The target is a Mop domain-containing protein from Archaea.

Target sequence: MDKETEINPKARIWLEKKEKPILGEGRAELLASIEEEGSLNKAAESMGMSYRHAWGVIKKIEERSGFKIVSSEKGGKGGGGTNLTEKGQELLNRYKWMDEALEKMVEKKTLWENMSTKLSARNRLKGKIEDIELGEVGAKIKIEVEPDTLTAYITREAAEDLDLEEGDNAEAVIKATEVMVSKP

Starting minibinder: DAVEYEVNVNGVDYLVIQFDFRGRTVYFYLPLDESLFGDDDYFLMYARPDGDDDDITTRVLLRFR

Predicted complex (target, then binder):
């Protein structure tokens, strides 16, 4: 294998609720800065964003998550005494923990190599449904498939018993009950 | 220390990558459905540590190359 097959994964994470993003890298940095500074205004300044924009980010997180993530002691929205709520802290800690777990996972190169092999061995045959016979419990579906290459994974003993060599004529044999059907 | 296995959930096959990290078990779910792969080197995965019982999930965008 050449150098271009070496796996070097990069990853991003974000937390979602009801398929809507609530916290990713940038928003997590804002929450961490609030925790460190104790002030939304100072946190926004340190991140190079306006106070209004930072406040909008906070409101979006609260809207999507359904709970408050900051509280103010004094001065209200203007900063000064802004801290994470317990829920806000939990959300931030959850993001950080998952981000670190992901970093550890992607360091396992042999895992990614094995996963790539499994993906390449998946068989999917595109075609057009030619006939459907519905029974009381089951259905018989005939699909006219396009020419394609199939990968079989059999035991070493089976391969040796069949005396398989490259270039041999062979049949891919699949039980009808093992064929799954899906629609895009 | 990582464990790999496959599961089928609602007709979709997943490769599960399971390992312990700082006292909790985490599960990464990679869908093995070709329609979920783009033309790029990116995969979308789901991840969940044990002990979380709310409706907040982790999405992972992973690039192989």
């Amino acid at each position: 294998m050449d150098k271009e097959t070496e796996i070097n994964p990069k990853a991003r994470i974000w937390l979602e609720k009801k398929e809507k993003p609530i916290l990713g890298e940038g928003r997590a940095e804002l929450l961490a800065s609030i925790e460190e500074e104790g002030s939304l205004n100072k946190a926004a300044e340190s991140m190079g964003m306006s106070y209004r924009h930072a406040w909008g980010v906070i409101k979006k997180i609260e809207e999507r998550s359904g709970f408050k993530i900051v509280s103010s002691e004094k001065g209200g929205k203007g900063g000064g005494g802004t801290n994470l709520t317990e829920k806000g802290q939990e959300l931030l800690n959850r993001y950080k923990w998952m981000d670190e777990a992901l970093e550890k996972m992607v360091e396992k190169k042999t895992l990614w190599e094995n996963m790539s092999t499994k993906l390449s061995a998946r068989n999917r045959l595109k075609g057009k449904i030619e006939d459907i016979e519905l029974g009381e419990v089951g259905a018989k579906i005939k699909i006219e498939v396009e020419p394609d290459t199939l990968t079989a994974y059999i035991t070493r003993e089976a391969a040796e018993d069949l005396d398989l060599e490259e270039g041999d004529n062979a049949e891919a044999v699949i039980k009808a009950t093992e064929v799954m059907v899906s629609k895009p | 220390d990582a464990v790999e296995y496959e599961v089928n959930v609602n007709g979709v096959d997943y490769l599960v990558i399971q390992f312990d990290f700082r006292g909790r078990t985490v599960y990464f779910y990679l869908p093995l459905d070709e329609s979920l792969f783009g033309d790029d080197d990116y995969f979308l995965m789901y991840a969940r540590p044990d002990g979380d019982d709310d409706d907040i999930t982790t999405r992972v965008l992973l690039r192989f190359r």

Every structure and binding outcome here comes from computation, not from experimental measurement.

## Round 1

Q: Binder loop residues R22 and D52 form salt bridges with target E100 and R94, respectively, and T57 in strand 5 pairs with the backbone of target E16. How does R22E/D52E/T57I affect predicted binding strength?

A: Predicted strength increases, and this variant becomes the current lead. E52 and I57 keep the old contacts, while E22 hydrogen-bonds to target W97 but sits near the like-charged E100. These contacts do not clearly explain the gain.

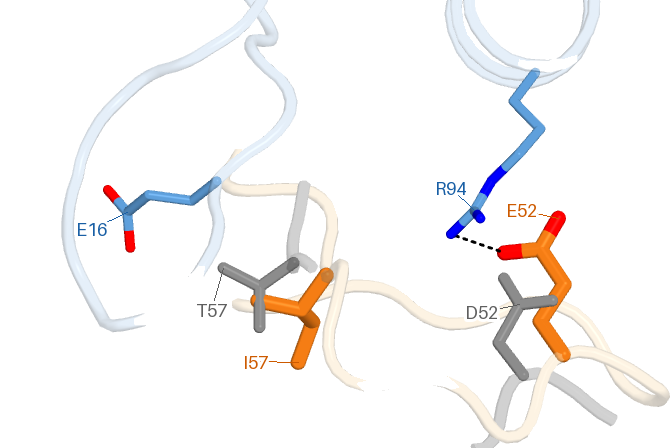
T57I and D52E beside target E16 and R94, with old side chains gray, new ones orange and target residues blue. Each close-up shows one of several predicted models, with close polar atoms joined by dashes; the text counts only contacts that most of the models share.

## Round 2

Q: Binder I17 in strand 2 rests against target M105, L111 and M115, while R24 and L30 in strand 3 touch target W97 and L119. Does I17V/R24Y/L30H render the binder less effective?

A: Yes, it is predicted to be far less effective than the current lead. Y24 and H30 keep their partners, but V17 reaches only M115, and binder F19 and V26 also lose contacts. Thinner hydrophobic packing is a likely cause.

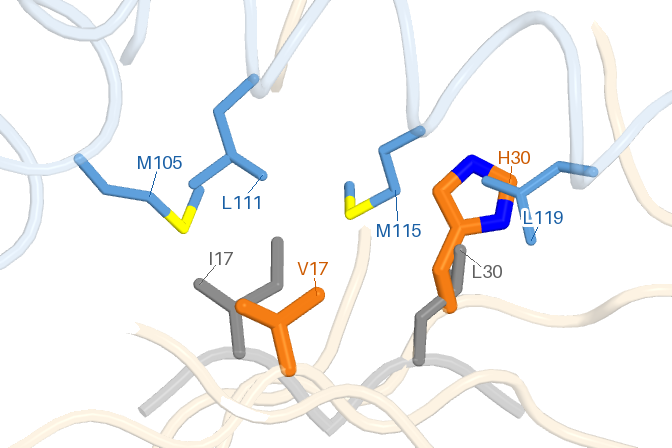
I17V and L30H with target M105, L111, M115 and L119.

## Round 3

Q: Binder F21 in strand 2 lies across target W97, E100, A101 and K104. R59 in strand 5 touches target W14 and forms a salt bridge with E16. Does F21E/R59K sacrifice binding strength?

A: Yes, predicted strength is sacrificed, so the current lead stays. K59 preserves the arginine's contacts, but E21 keeps only K104. Its new salt bridge there probably cannot replace an aromatic ring covering the helix.

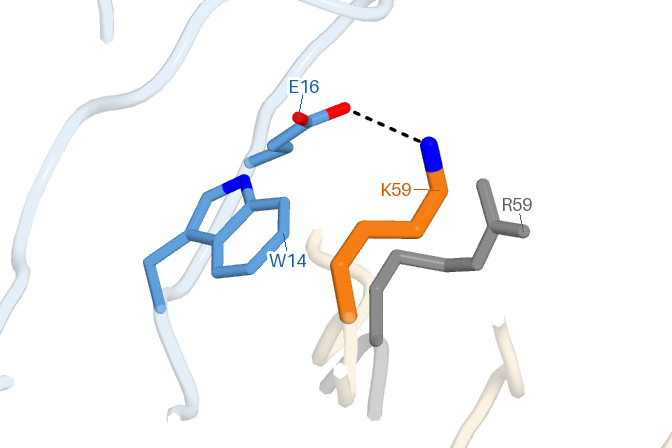
R59K with target W14 and E16.

## Round 4

Q: Binder loop residue L32 grazes target L119, and R59 pairs its charge with target E16. If we introduce L32A/R59Y, should we expect improvement?

A: No, expect a decline from the current lead. A32 only brushes target R122. Y59 still lies against W14 and E16 but cannot form the salt bridge, which may account for the drop.

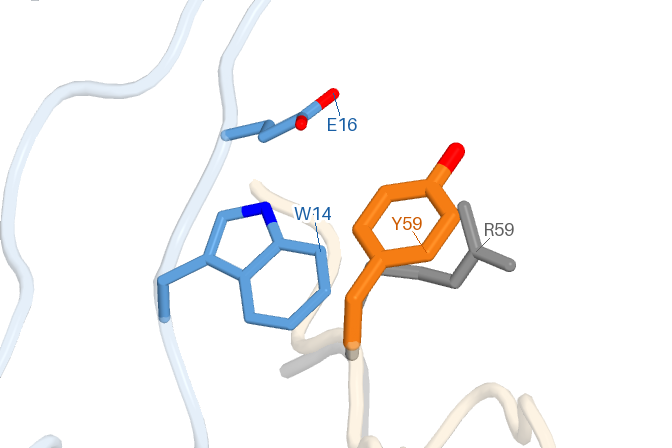
R59Y with target W14 and E16.

## Round 5

Q: Binder E6 in strand 1 skims target K118, R24 touches target W97, and L62 in strand 5 nestles among target P9, A11 and W112. Is E6Y/R24M/L62I expected to keep, gain or lose binding?

A: It is expected to lose binding and is set aside. Y6 and M24 have the same partners as before, but I62 retains only W112. Branching nearer the backbone may suit this site poorly, though the other mutations could contribute.

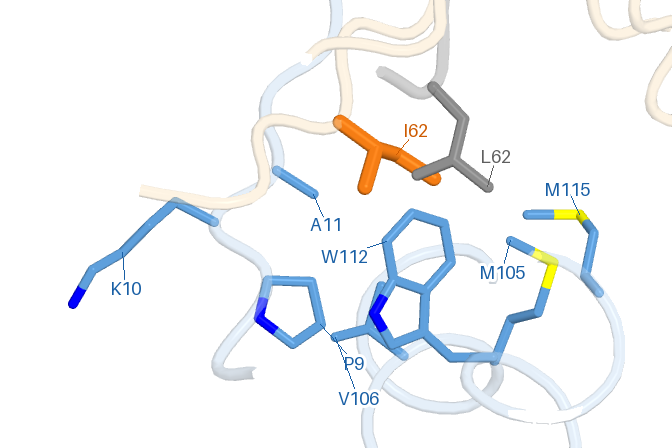
L62I with nearby target residues, including P9, A11 and W112.

## Round 6

Q: Binder F19 in strand 2 meets target K104, M105 and K108, and F43 in strand 4 meets target W112, M115 and L119. What is the impact of F19M/F43I?

A: Predicted strength is essentially unaffected, and the current lead stands. M19 keeps K104 and M105, and I43 keeps L119. New contacts elsewhere, including binder L30 against M115, may offset the missing rings.

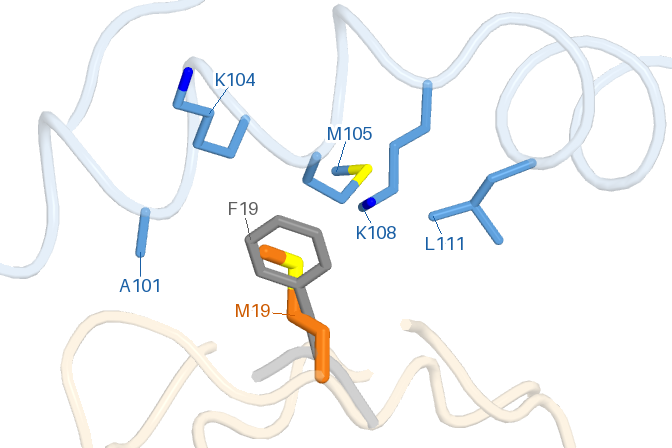
F19M with target A101, K104, M105, K108 and L111.

## Round 7

Q: In binder strand 3, R24 touches target W97, and V26 touches both W97 and M98. Binder loop residue D39 has no stable partner. Does R24L/V26N/D39W make the binder less effective?

A: Yes, it is predicted to fall far behind the current lead. L24 stays on W97 and W39 finds no steady partner, while N26 only grazes target W97, M98 and A101. A polar amide probably fits this hydrophobic patch badly.

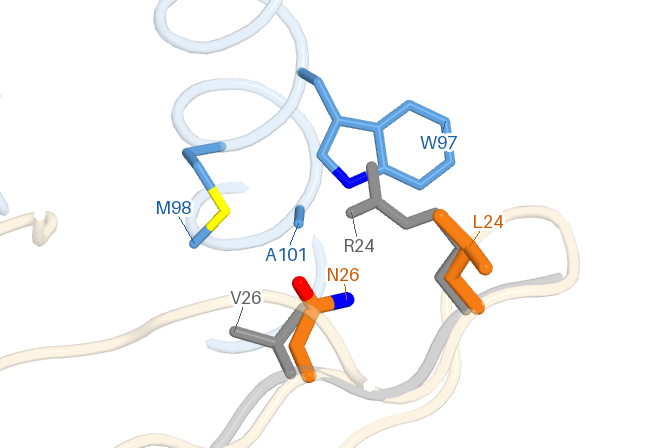
V26N and R24L with target W97, M98 and A101.

## Round 8

Q: Binder loop residue I56 sits among target K17, I22, F67 and R94. R24 touches target W97, and L62 touches target P9, A11 and W112. Does R24Q/I56M/L62V cost binding strength?

A: Yes, modelled strength drops below the current lead's. Q24 keeps W97, but M56 trades K17, I22 and F67 for target L15 and L91, and V62 retains only W112. A poorer fit at either end of strand 5 could be responsible.

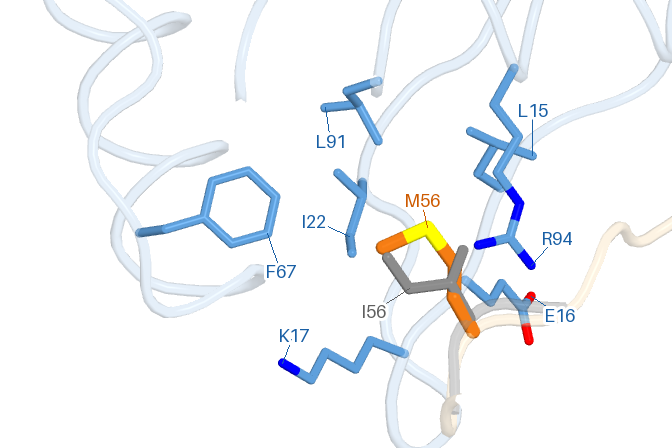
I56M with target residues including L15, K17, I22, F67, L91 and R94.

## Round 9

Q: Binder L15 in strand 2 contacts target M115 and K118, and loop residue F37 contacts target L119. Should L15Q/F37W keep, gain or lose binding?

A: It is predicted to lose binding and is not retained. Q15 still meets M115 and hydrogen-bonds to K118, while W37 stays on L119. Binder A2 and F43 each shed some packing, but the contacts offer no clear explanation.

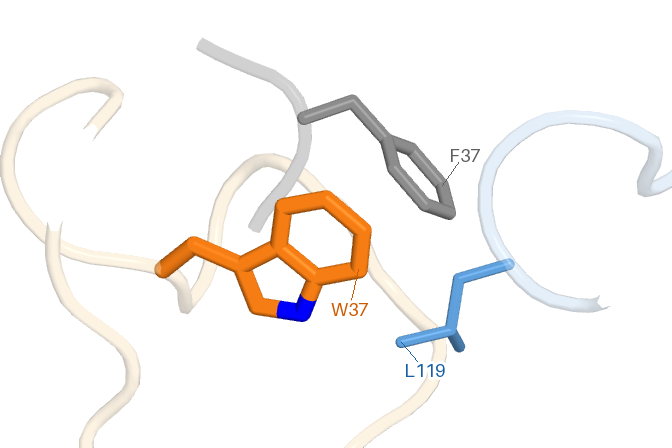
F37W beside target L119, with the old binder overlaid on the new pose.

## Round 10

Q: Binder L15 touches target M115 and K118. In the binder's loops, D55 forms a salt bridge with target K17 and F64 leans on target W112. Identify the impact of L15E/D55E/F64M.

A: Computed strength is about the same, so the current lead remains. E15 gains a salt bridge to K118, while E55 loses the one to K17. M64 keeps W112, adds target I7 and hydrogen-bonds to the backbone of target N8. Gains and losses may cancel.

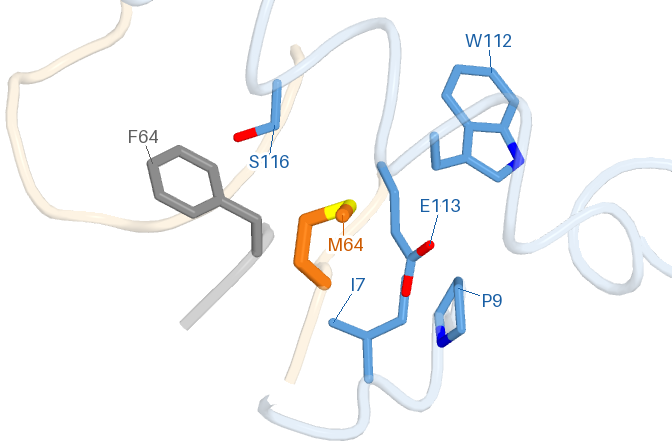
F64M with target I7, P9, W112, E113 and S116.

## Round 11

Q: Binder L30 rests on target L119, and F64, near the C-terminus, on target W112. Does L30I/F64L render the binder less effective?

A: No, it is predicted to be about equally effective, and the current lead is kept. I30 loses steady contact, while L64 exchanges W112 for target S116 and a backbone hydrogen bond with target N8. Neither original contact appears essential.

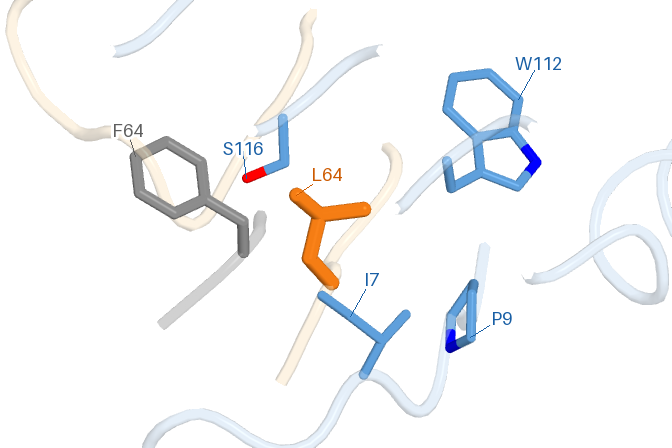
F64L with target I7, P9, W112 and S116.

## Round 12

Q: Binder F19 contacts target K104, M105 and K108; R24 contacts target W97; and F43 contacts target W112, M115 and L119. Does F19M/R24G/F43L sacrifice strength?

A: Yes, predicted strength falls relative to the current lead. M19 keeps its partners, L43 retains only L119, and G24 scarcely reaches W97. Since round 6 tolerates similar changes at 19 and 43, glycine is the likelier culprit: it removes packing and may loosen the strand.

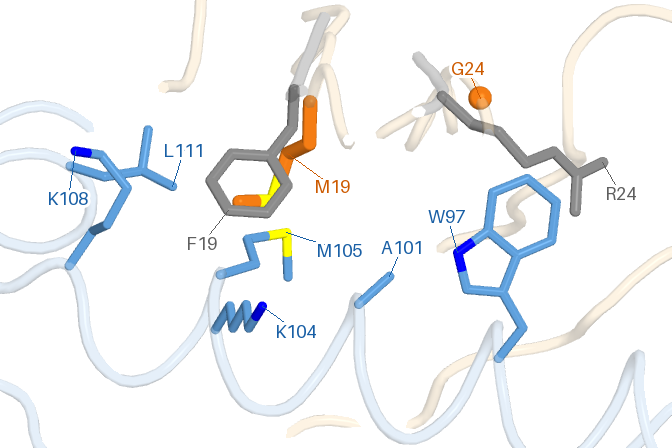
F19M and R24G with target residues including W97, K104, M105 and K108.

## Round 13

Q: Binder A2, near the N-terminus, touches target L111; R24 touches target W97; and V60 in strand 5 sits against target I13 and L102. If we introduce A2W/R24E/V60A, should the binder improve?

A: No, expect it to trail the current lead. W2 adds target K108 and E24 keeps W97, but A60 makes only glancing contacts. Alanine may leave a hydrophobic gap, and binder F19 and V26 lose packing too.

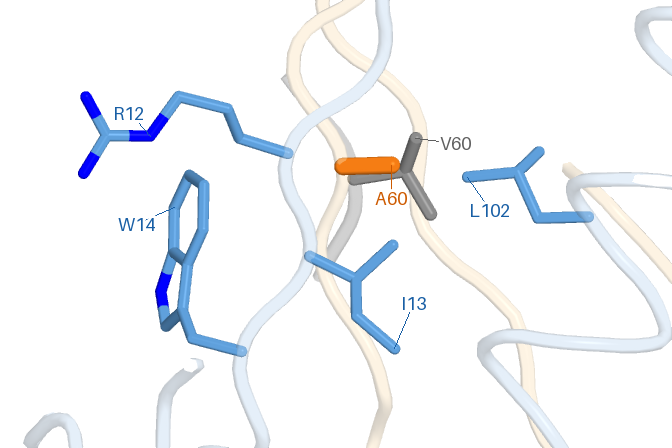
V60A with target R12, I13, W14 and L102.

## Round 14

Q: In binder strand 3, F28 lies against target M98, L102 and M105, and L30 against target L119. Is F28W/L30V likely to keep, gain or lose binding?

A: A loss is predicted, leaving the current lead in place. W28 adds target A101, but binder V26 loses M98 and V30 has no stable contact. Round 11 tolerates losing the contact at 30, so crowding by tryptophan is a plausible cause.

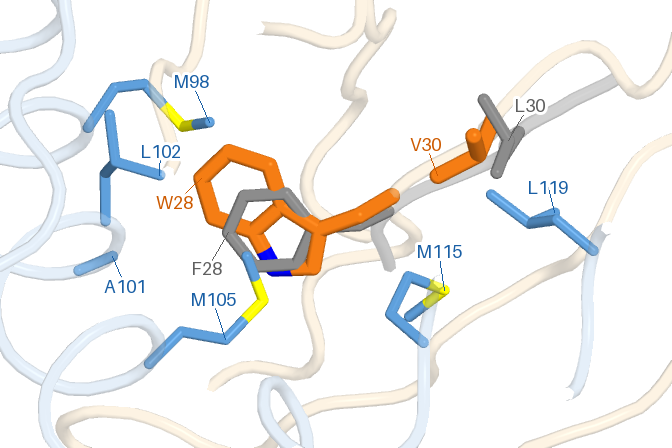
F28W and L30V with target M98, A101, L102, M105, M115 and L119.

## Round 15

Q: Binder E4 in strand 1 only brushes target L111, N114, M115 and K118, while P49 in strand 4 touches target W97 and M98. How does E4L/P49R affect binding strength?

A: Predicted strength increases, making this the current lead. L4 settles against L111, N114 and M115, plausibly because leucine suits that largely hydrophobic patch. R49 keeps W97 and M98 and adds packing against target R94 despite their like charges. Neither mutation is tested alone, so the credit cannot be assigned.

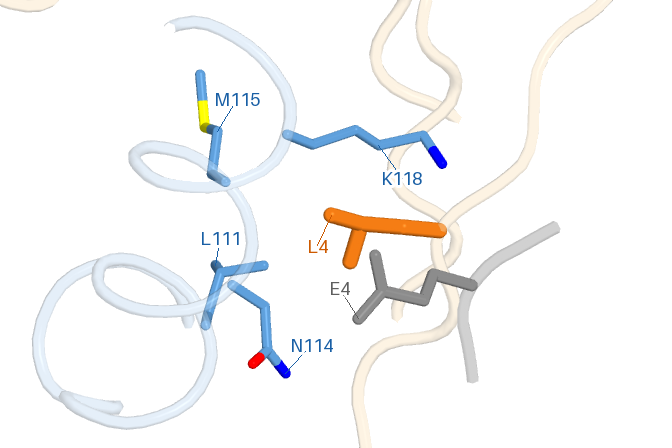
E4L with target L111, N114, M115 and K118.

## What the target favors

The best design overall carries E4L/R22E/P49R/D52E/T57I, from rounds 1 and 15. It is predicted to bind far better than the start, with a confidently modelled interface.

Final sequence: DAVLYEVNVNGVDYLVIQFDFEGRTVYFYLPLDESLFGDDDYFLMYARRDGEDDDIITRVLLRFR

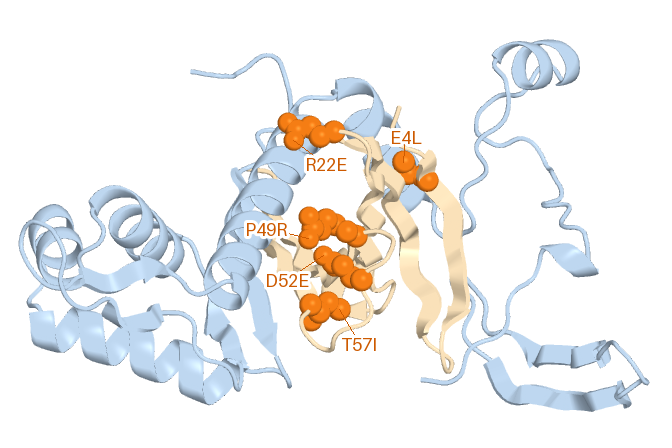
The final complex, with the target pale blue, the binder pale orange and the mutated side chains as orange spheres.

The predictions favor a binder whose strand 5 pairs with the target's K10–E16 strand through the backbone at positions 57, 59, 61 and 63. Around that pairing, they favor isoleucine at 56, valine at 60, leucine at 62 and probably a positive charge at 59, facing target E16.

Against the target's helices, they favor hydrophobic binder residues: aliphatic L4, I17 and V26, and aromatic F21 and F28. Acidic residues at binder 52 and 54 pair with target R94. Every variant replacing binder R24, beside target W97, is predicted to be weaker, although each carries other mutations too. Binder positions 19, 43 and 64 appear more tolerant of other hydrophobic side chains.

Because mutations come in groups, these preferences are inferences. With that caution, the predictions argue against shrinking binder positions 17 or 60, placing polar residues at 21 or 26, enlarging 28, or using a β-branched residue at 62.